# An antibody interface on riboflavin synthase

The surface of riboflavin synthase covered by this antibody Fv runs from a helix through a short loop into a strand. A hydrophobic patch on another helix lies beside it, as does a cluster of charged residues near the target's N-terminus. All structures and binding outcomes here are computed predictions, and none comes from an assay.

Target sequence: MKRIGIADTTFARVDMARAAVSTIKKEASVQIVRYTVPGIKDLPVAAKRLLEEDDCDIVIALGMPGPADKDKMCAHEASSGLIMAQLMTNKHILEVFVHEDEAKDEKTLAWLAEKRTAEHALNALSLVFHPQTLTRLAGTGQRQGYEDAGPIEGGSAGYPGH

Starting antibody: VH: EVQLVQSGAEVKKPGSSVKVSCKASGYTGPYMAIHWVRQAPGQGLEWIGEITTVNGLTNYNQKFKDRATLTVDKSTSTAYMELSSLRSEDTAVYYCARPYAFSADEDAHYIWGQGTLVTVSS VL: DIQMTQSPSSVSASVGDRVTITCKASQGIKNDLAWYQQKPGKSPKLLIYATGNRQSGVPSRFSDSGSGTDFTLTISSLQPEDFATYFCQQFRSDTLTFGGGTKVEIK

A model of the two together, with the target as the first chain:
């Protein structure tokens, strides 16, 4: 059975892990292993432990950075650590950061956090089970938590002869 | 809710093959697995293998690897288990099952088919 | 493959008795073990998984313990509806394996 790790924080104001679990349970037969840490700078170690000690096939790392410039710097540091953990383990970690200033009110922020998390959870399943699904979507401008941008047609589309 | 409905009982001769079907209703997730388990009369449960719906990826118990074939027809939401070179010891009830994701914080859901009796006799 | 050795193979017991069933894994499985109940002519029913996670609607007289290789299912006071066969199953590896089963019978 495939094993999906979820690393989340107590700092986040939305239970993003619940959204990830709910999405995965509708879609897949897997084991889910959760590891909660205080803040986003703790996520790289949590993810690495899930991959190495809990034998997870992939990790979804969930965070809600604050709106201040210092919080955005912390998010950058955490993202760099997550990239390092991926390279050290040769496994994917899907980062899902929803900044508190991405929405104007708490209801919209909660909705955005849940939606982006669900979409990334589906990507995690695609990476583990069926990476060809992602290949078929290449060049379509997929966005997580935003409206898809759509494809940009190449020069060979419709052989314009013009 | 999801239900698994299996094909009816079969009587087979030694050396033949059997193909048991398992139709899922309410099936919604592409990464769901169908597991196959058998139970000989008066015996325990024996896992045969699993198949993941979206990509047909199979994982077999080593004991059955050379005789069992698991397939899925996505258009009918039906999984199949074929067992070849049948012997009398293959007489058993064959179950399909769908485990959901396991999490320590919530109930696990297992959905089992009703079972299919396969009798192998001369 | 991880072998699951379950004992006893059967037990004769009376209503009200305490019943203990053990399951031993051939290698460490942390807490990745499930317990099932099966009544004659019925599919197995999940009781407890991952040590201590009793399913909703399963009576509190069912409990389990253990980690690593040694696991126990306990029925603290046997009821008439508990006469059934019980199985352990590991889900640590990609190849799932079951214990041989324990038949709980009326004495």
């Amino acid at each position: 059975m495939k094993r999906i790790g979820i690393a989340d924080t107590t700092f986040a104001r939305v239970d993003m892990a619940r959204a990830a679990v709910s999405t995965i349970k509708k879609e897949a037969s897997v084991q889910i292993v959760r590891y909660t840490v205080p803040g986003i700078k703790d996520l790289p170690v949590a993810a690495k432990r899930l991959l190495e000690e809990d034998d997870c096939d992939i990790v979804i790392a969930l965070g809600m950075p604050g709106p201040a410039d210092k919080d955005k710097m912390c998010a950058h540091e955490a993202s760099s650590g997550l990239i390092m953990a991926q390279l050290m383990t040769n496994k994917h970690i899907l980062e899902v950061f929803v900044h508190e200033d991405e929405a104007k009110d708490e209801k919209t922020l909660a909705w955005l956090a849940e939606k982006r998390t669900a979409e990334h959870a589906l990507n995690a399943l695609s990476l583990v089970f069926h990476p060809q699904t992602l290949t078929r979507l290449a060049g379509t401008g997929q966005r997580q938590g935003y409206e898809d941008a759509g494809p940009i047609e190449g020069g060979s589309a419709g052989y314009p002869g013009h | 809710e999801v239900q698994l409905v299996q094909s009816g009982a079969e009587v087979k001769k030694p050396g033949s093959s059997v193909k048991v079907s398992c139709k899922a209703s309410g099936y919604t997730g592409p990464y769901m697995a169908i597991h196959w388990v058998r139970q000989a009369p008066g015996q325990g449960l024996e896992w045969i293998g699993e198949i993941t719906t979206v990509n047909g990826l199979t994982n077999y118990n080593q004991k059955f690897k050379d005789r069992a074939t698991l397939t899925v027809d996505k258009s009918t939401s039906t999984a199949y288990m074929e067992l070849s070179s049948l012997r009398s010891e293959d007489t058993a009830v064959y179950y399909c099952a769908r485990p959901y994701a396991f999490s320590a914080d919530e109930d696990a859901h297992y959905i089992w088919g009703q079972g299919t009796l396969v009798t192998v006799s001369s | 493959d991880i072998q699951m050795t379950q004992s006893p193979s059967s037990v004769s017991a009376s209503v009200g008795d305490r019943v203990t069933i053990t399951c031993k894994a051939s290698q460490g499985i942390k807490n990745d073990l499930a317990w099932y109940q099966q009544k004659p002519g019925k599919s197995p029913k999940l009781l407890i998984y991952a040590t201590g996670n009793r399913q909703s609607g399963v009576p509190s007289r069912f409990s389990d313990s253990g980690s690593g290789t040694d696991f126990t299912l306990t029925i603290s006071s046997l009821q008439p509806e508990d006469f059934a066969t019980y199985f352990c199953q590991q889900f640590r590896s990609d190849t799932l394996t079951f214990g041989g089963g324990t038949k709980v019978e009326i004495k």

Numbering is sequential along each chain rather than by an antibody scheme, and antibody residues are marked heavy or light. Each mutant is compared with the parent sequence, the best design so far, and its substitutions carry forward only where stated.

## CDR-H3 and the light-chain loops

What does heavy R98S, at the base of CDR-H3, do? It is predicted to be harmless. Arginine and serine both merely graze target S29, so the long, charged side chain appears to contribute little to the interface.

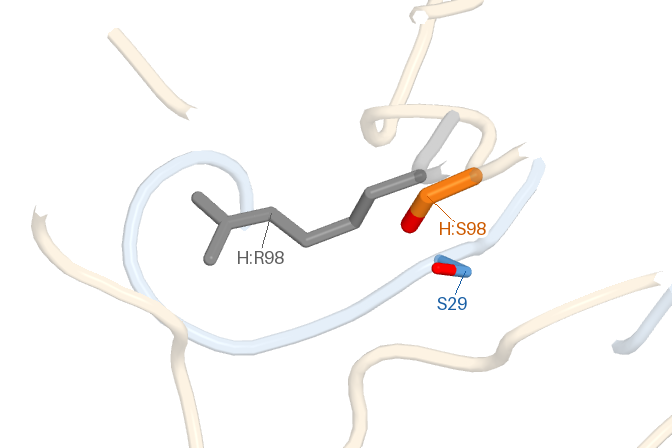
Heavy R98S beside target S29, with the old side chain gray, the new one orange and the target's residues blue. In every panel, a dashed line is a polar contact in that particular model; the text counts only contacts that most of the models share.

How does heavy F102S in CDR-H3 fare together with light D32R in CDR-L1? Predicted affinity decreases sharply, and the mutant cannot be placed reliably on the target. In the parent sequence, heavy F102 rests against target M1 and Q31 while its backbone hydrogen-bonds to that of target V30 and I32. Light D32 forms a salt bridge with target R3 and a hydrogen bond with target Q31. Losing the ring, setting arginine against arginine, or both could be responsible.

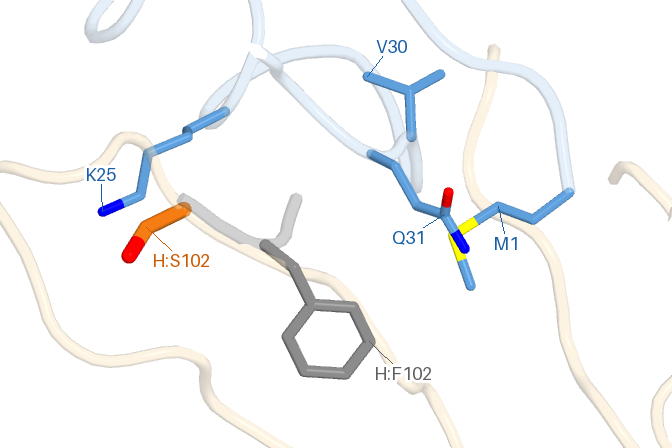
Heavy F102S with target M1, K25, V30 and Q31.

What follows from light R92Q in CDR-L3? Predicted affinity stays about the same. The arginine forms a salt bridge with target D55 but also lies near the positive target R3, whereas glutamine makes no lasting contact. Removing an attraction and a repulsion together may roughly cancel out.

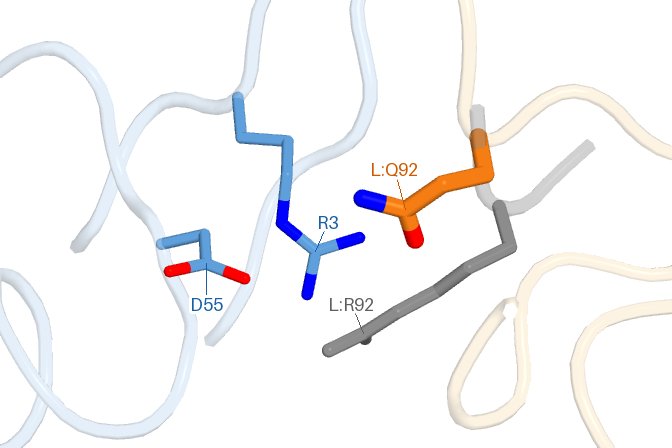
Light R92Q with target R3 and D55.

What is the effect of heavy D105E in CDR-H3? The predicted effect is neutral. Aspartate only brushes target R34, while the longer glutamate lies against it and forms a salt bridge. The cost of ordering a flexible side chain and shedding its water may offset that gain.

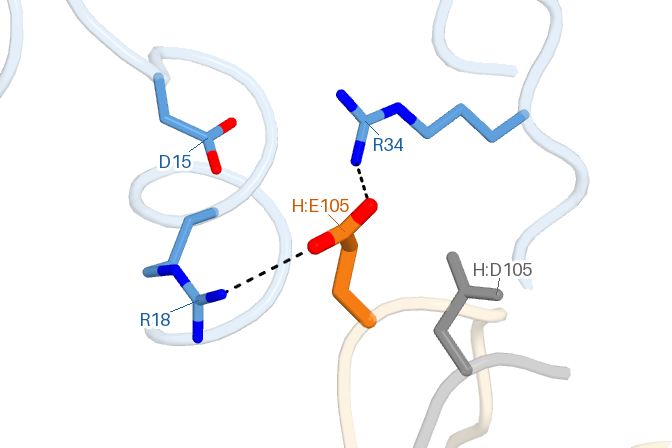
Heavy D105E with target D15, R18 and R34.

## The flanks of the interface

How do heavy T52Q and heavy L57E, both in CDR-H2, change the design? Predicted affinity increases, and this mutant becomes the parent sequence. Heavy Q52 leans on target F129 as the threonine does, and neither residue at heavy 57 holds a contact with the target. Elsewhere, heavy P30 now meets target E27 and heavy D105 pairs with target R34, while light D32 loses its hydrogen bond to target Q31. The local contacts do not explain the gain, and neither substitution can be credited alone.

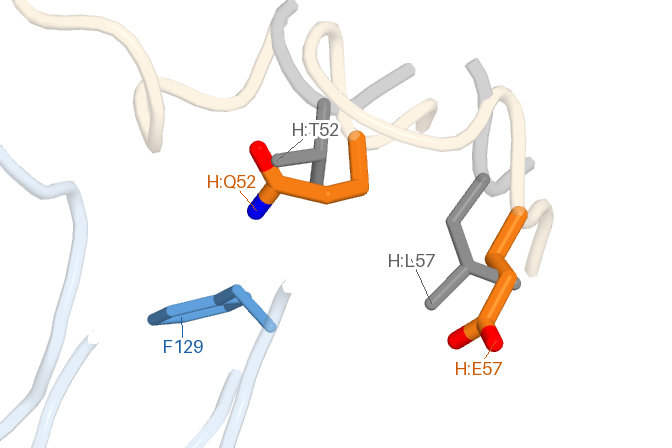
Heavy T52Q and heavy L57E with target F129.

What happens with light D32E in CDR-L1? It is expected to leave affinity about where it is. Both acids form a salt bridge with target R3, and although glutamate also approaches the negative target D54, the extra length seems tolerated.

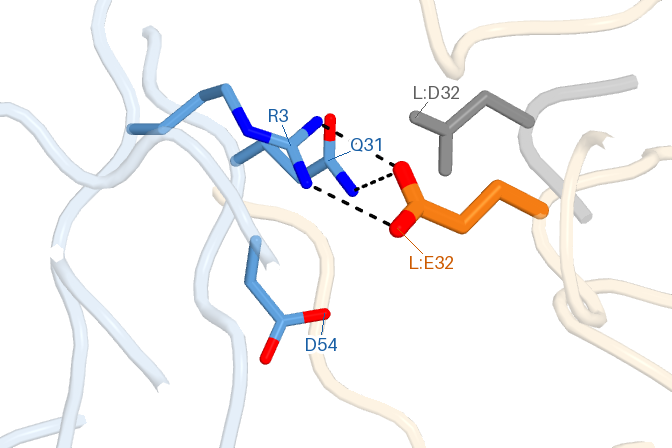
Light D32E with target R3, Q31 and D54.

What comes of combining heavy Y27W in CDR-H1 with light R92D in CDR-L3? The predicted effect is negative. Heavy 27 trades a hydrogen bond with target E27 for one with the backbone of target K26. Light 92 gives up a hydrogen bond to the backbone of target E53, and its salt bridge with target D55 becomes a meeting of like charges. Light K30 also loses its bond to target E53. Repulsion at this acidic patch is a plausible cause, though the tryptophan may contribute.

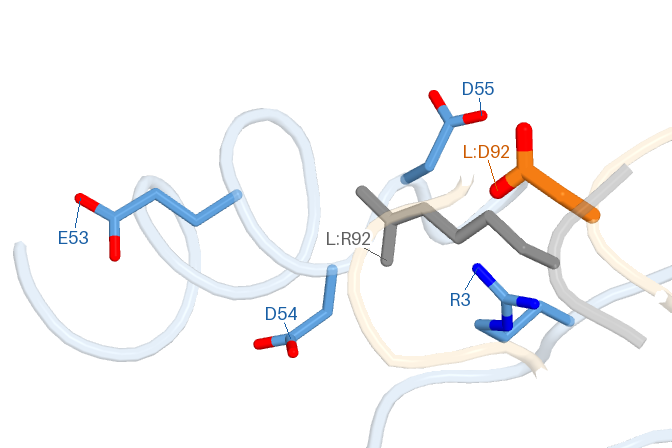
Light R92D with target R3, E53, D54 and D55.

How does CDR-H1 respond to heavy G29R? The substitution is predicted to be very harmful. Glycine makes only glancing contact with target K26 and E27, yet with arginine no dependable bound arrangement emerges. The loop may need glycine's backbone freedom, or may lack room for a large side chain.

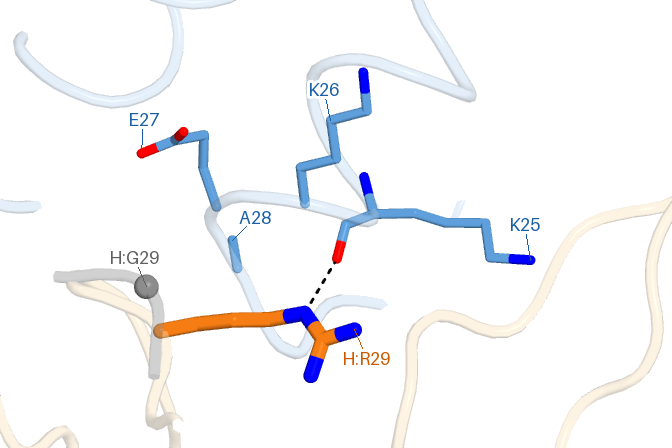
Heavy G29R with target K25, K26, E27 and A28.

## CDR-H3 along the helix and strand

What does heavy Y100S do in CDR-H3? It is expected to enhance affinity and joins the parent sequence. Tyrosine skims target A28, S29 and V30, and serine skims the same residues plus target K25. These faint contacts do not account for the result, although a smaller side chain might let the loop settle more easily.

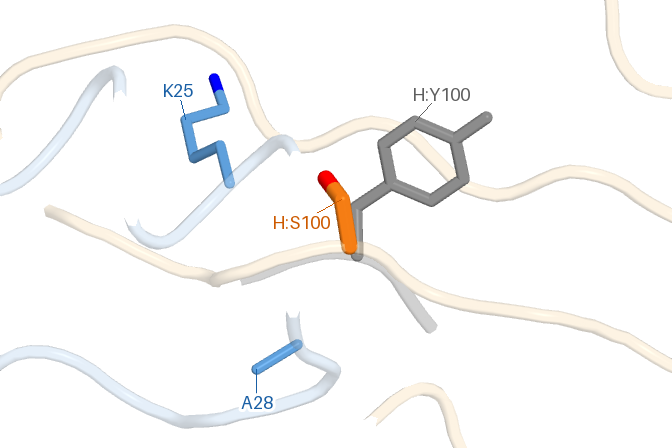
Heavy Y100S with target K25 and A28.

And heavy A101K, one position along? Predicted affinity decreases greatly, with no convincing complex. The alanine nestles against target I24, K25 and I32 and shares a backbone hydrogen bond with target A28. Lysine is probably too long for this largely nonpolar niche, and it would bring a positive charge near target K25.

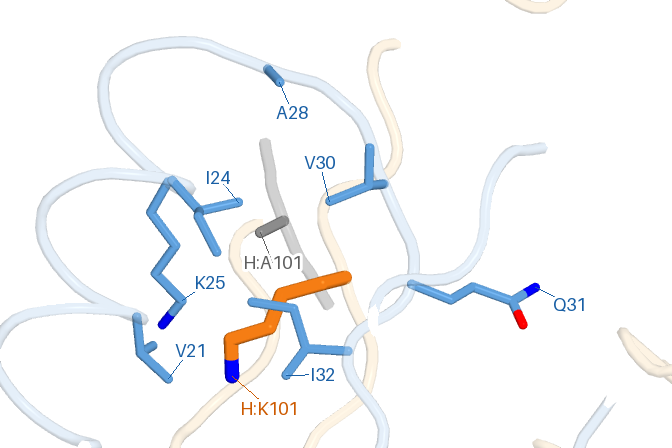
Heavy A101K among target V21, I24, K25, A28 and I32.

How does heavy D105Y, further along CDR-H3, compare? It is predicted to be harmless. The salt bridge with target R34 gives way to tyrosine lying against the same arginine. Since aspartate, glutamate and tyrosine fare alike, a negative charge seems optional here.

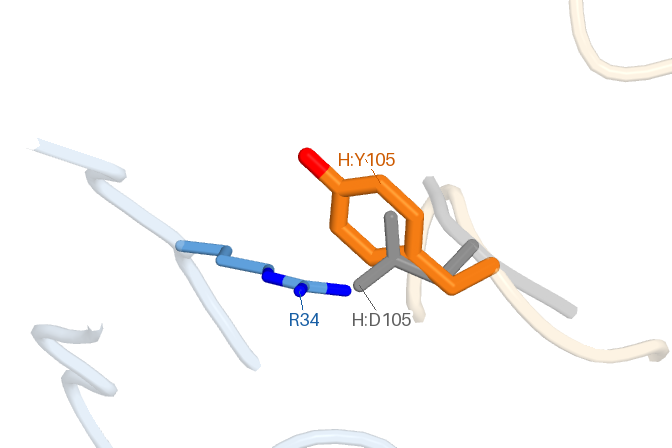
Heavy D105Y with target R34.

## The heavy chain around the hydrophobic patch

What results from heavy N55S in CDR-H2? It is expected to reduce affinity. Asparagine hydrogen-bonds to the backbone of target F129, while serine, probably too short to reach, keeps no stable contact. Packing of heavy V54 on target H130 and of heavy Y31 on target E27 also disappears, suggesting that the bond helps position neighboring residues.

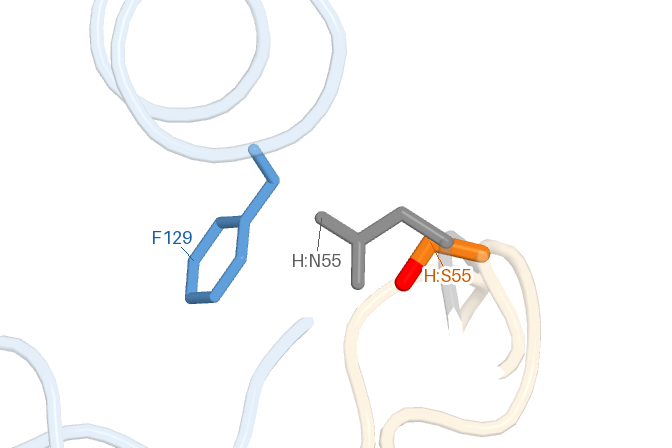
Heavy N55S with target F129.

What about heavy A33Y in CDR-H1 with heavy D107E in CDR-H3? The pair is predicted to be harmful. Heavy Y33 keeps the backbone hydrogen bond to target S29 and adds packing against target S29 and F129. Heavy E107, however, loses the bond that the aspartate's backbone makes to target K25, and the salt bridge between light K30 and target D54 breaks. The losses may outweigh the new packing, but the two substitutions cannot be judged separately.

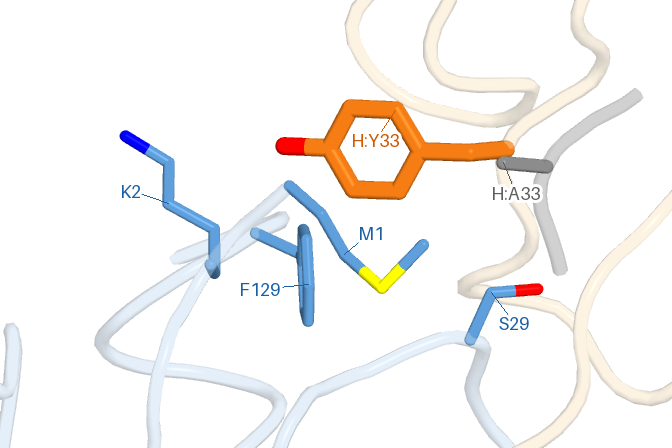
Heavy A33Y with target M1, K2, S29 and F129.

What does heavy N in place of Y, the substitution heavy Y31N, do in CDR-H1? The predicted effect is strongly negative, leaving the antibody's position uncertain. Tyrosine fits against target E27, A28, L125 and F129, hydrogen-bonds to target S126, and pairs its backbone with that of target E27 and S29. A small polar amide presumably cannot replace a ring that spans both helices.

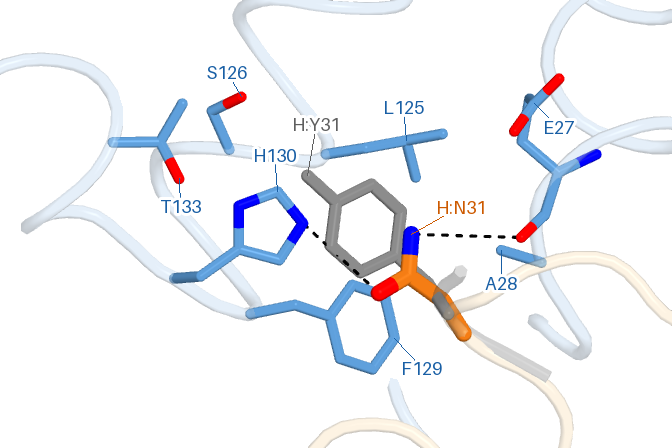
Heavy Y31N with target E27, A28, L125, S126 and F129.

How do heavy G29Y and heavy Y31S fare together in CDR-H1? They are expected to reduce affinity severely, and no trustworthy complex is obtained. The mutant adds bulk where glycine passes close to target K26 and E27, and removes the ring that meets target L125 and F129. Given the single substitutions at these positions, either change might suffice.

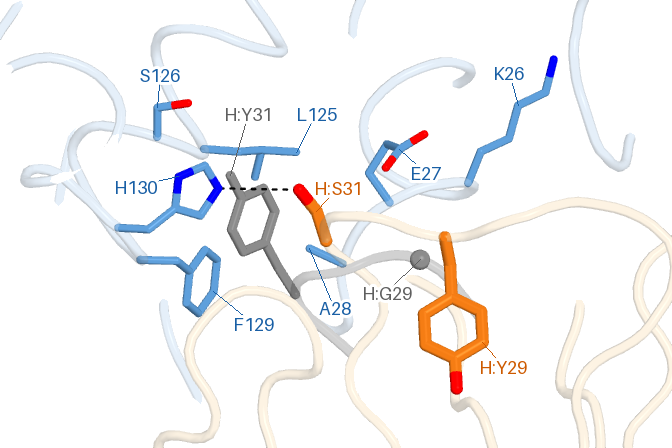
Heavy G29Y and heavy Y31S with target K26, E27, L125, S126 and F129.

## CDR-L3 and CDR-H3 at the start of the strand

What is the effect of light F91L in CDR-L3? It is predicted to be helpful and enters the parent sequence. Leucine keeps the backbone hydrogen bond to target Q31 but lacks the ring's packing on that residue, and heavy A101 loses its backbone bond to target A28. The contacts therefore leave the improvement unexplained.

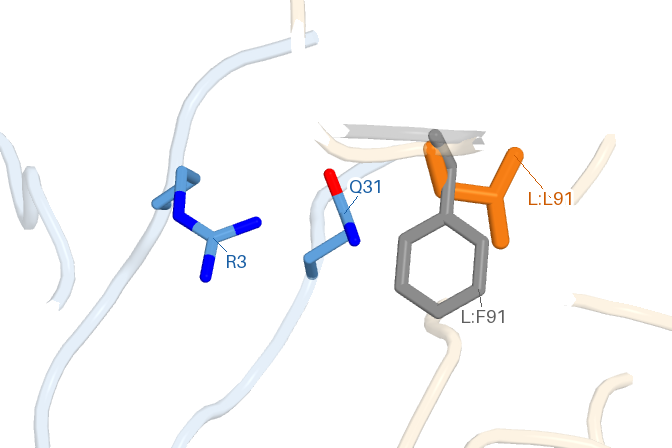
Light F91L with target R3 and Q31.

What happens with heavy S100M in CDR-H3? Predicted affinity decreases. In the current parent sequence, serine sits against target K25 and makes backbone hydrogen bonds with target S29 and V30. Methionine only brushes target K25, A28 and V30, although heavy P99 gains packing on target M1 and S29. Serine outperforms both tyrosine and methionine, which suggests that a small residue lets the backbones approach each other.

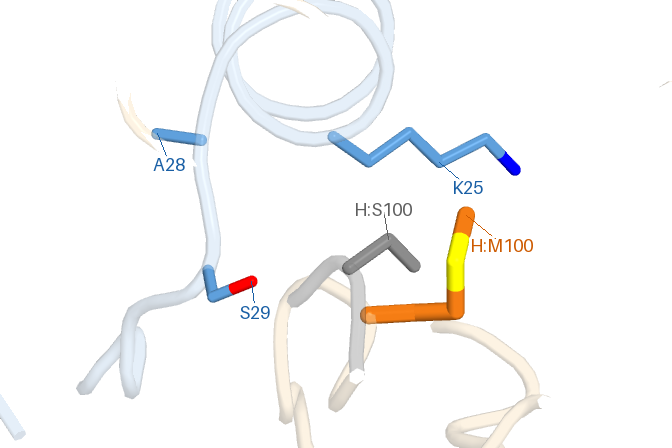
Heavy S100M with target K25, A28 and S29.

## The whole interface

The best design carries heavy T52Q, heavy L57E, heavy Y100S and light F91L. Its predicted affinity is far higher than that of the starting antibody, and its interface is modelled with confidence.

Its sequence: VH: EVQLVQSGAEVKKPGSSVKVSCKASGYTGPYMAIHWVRQAPGQGLEWIGEIQTVNGETNYNQKFKDRATLTVDKSTSTAYMELSSLRSEDTAVYYCARPSAFSADEDAHYIWGQGTLVTVSS VL: DIQMTQSPSSVSASVGDRVTITCKASQGIKNDLAWYQQKPGKSPKLLIYATGNRQSGVPSRFSDSGSGTDFTLTISSLQPEDFATYFCQQLRSDTLTFGGGTKVEIK

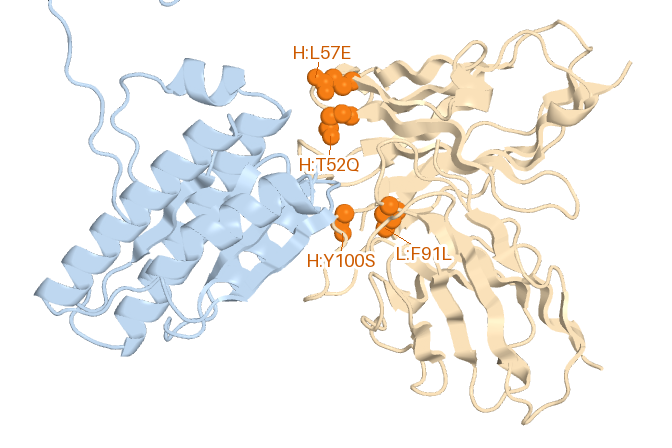
The whole final complex, with the target pale blue, the antibody pale orange and side chains that differ from the start as orange spheres.

The predictions favor a binder whose CDR-H1 and CDR-H3 backbones hydrogen-bond along target E27 to I32. That arrangement appears to need tyrosine at heavy 31 and small residues nearby: glycine at heavy 29, serine at heavy 100 and alanine at heavy 101. Phenylalanine at heavy 102 also looks worth keeping, though its only replacement comes in a double mutant. Around target F129, the favored residues are asparagine at heavy 55 and the combination of heavy Q52 with heavy E57.

On the light chain, the predictions favor leucine over phenylalanine at light 91 and are consistent with an acid at light 32 facing target R3. Heavy 98 and heavy 105 tolerate the changes tried, and light 92 accepts arginine or glutamine. The predictions argue against bulk at heavy 29, 100 or 101, removing the ring at heavy 31, and shortening heavy 55. Less certainly, they also argue against charge reversals at light 32 and light 92.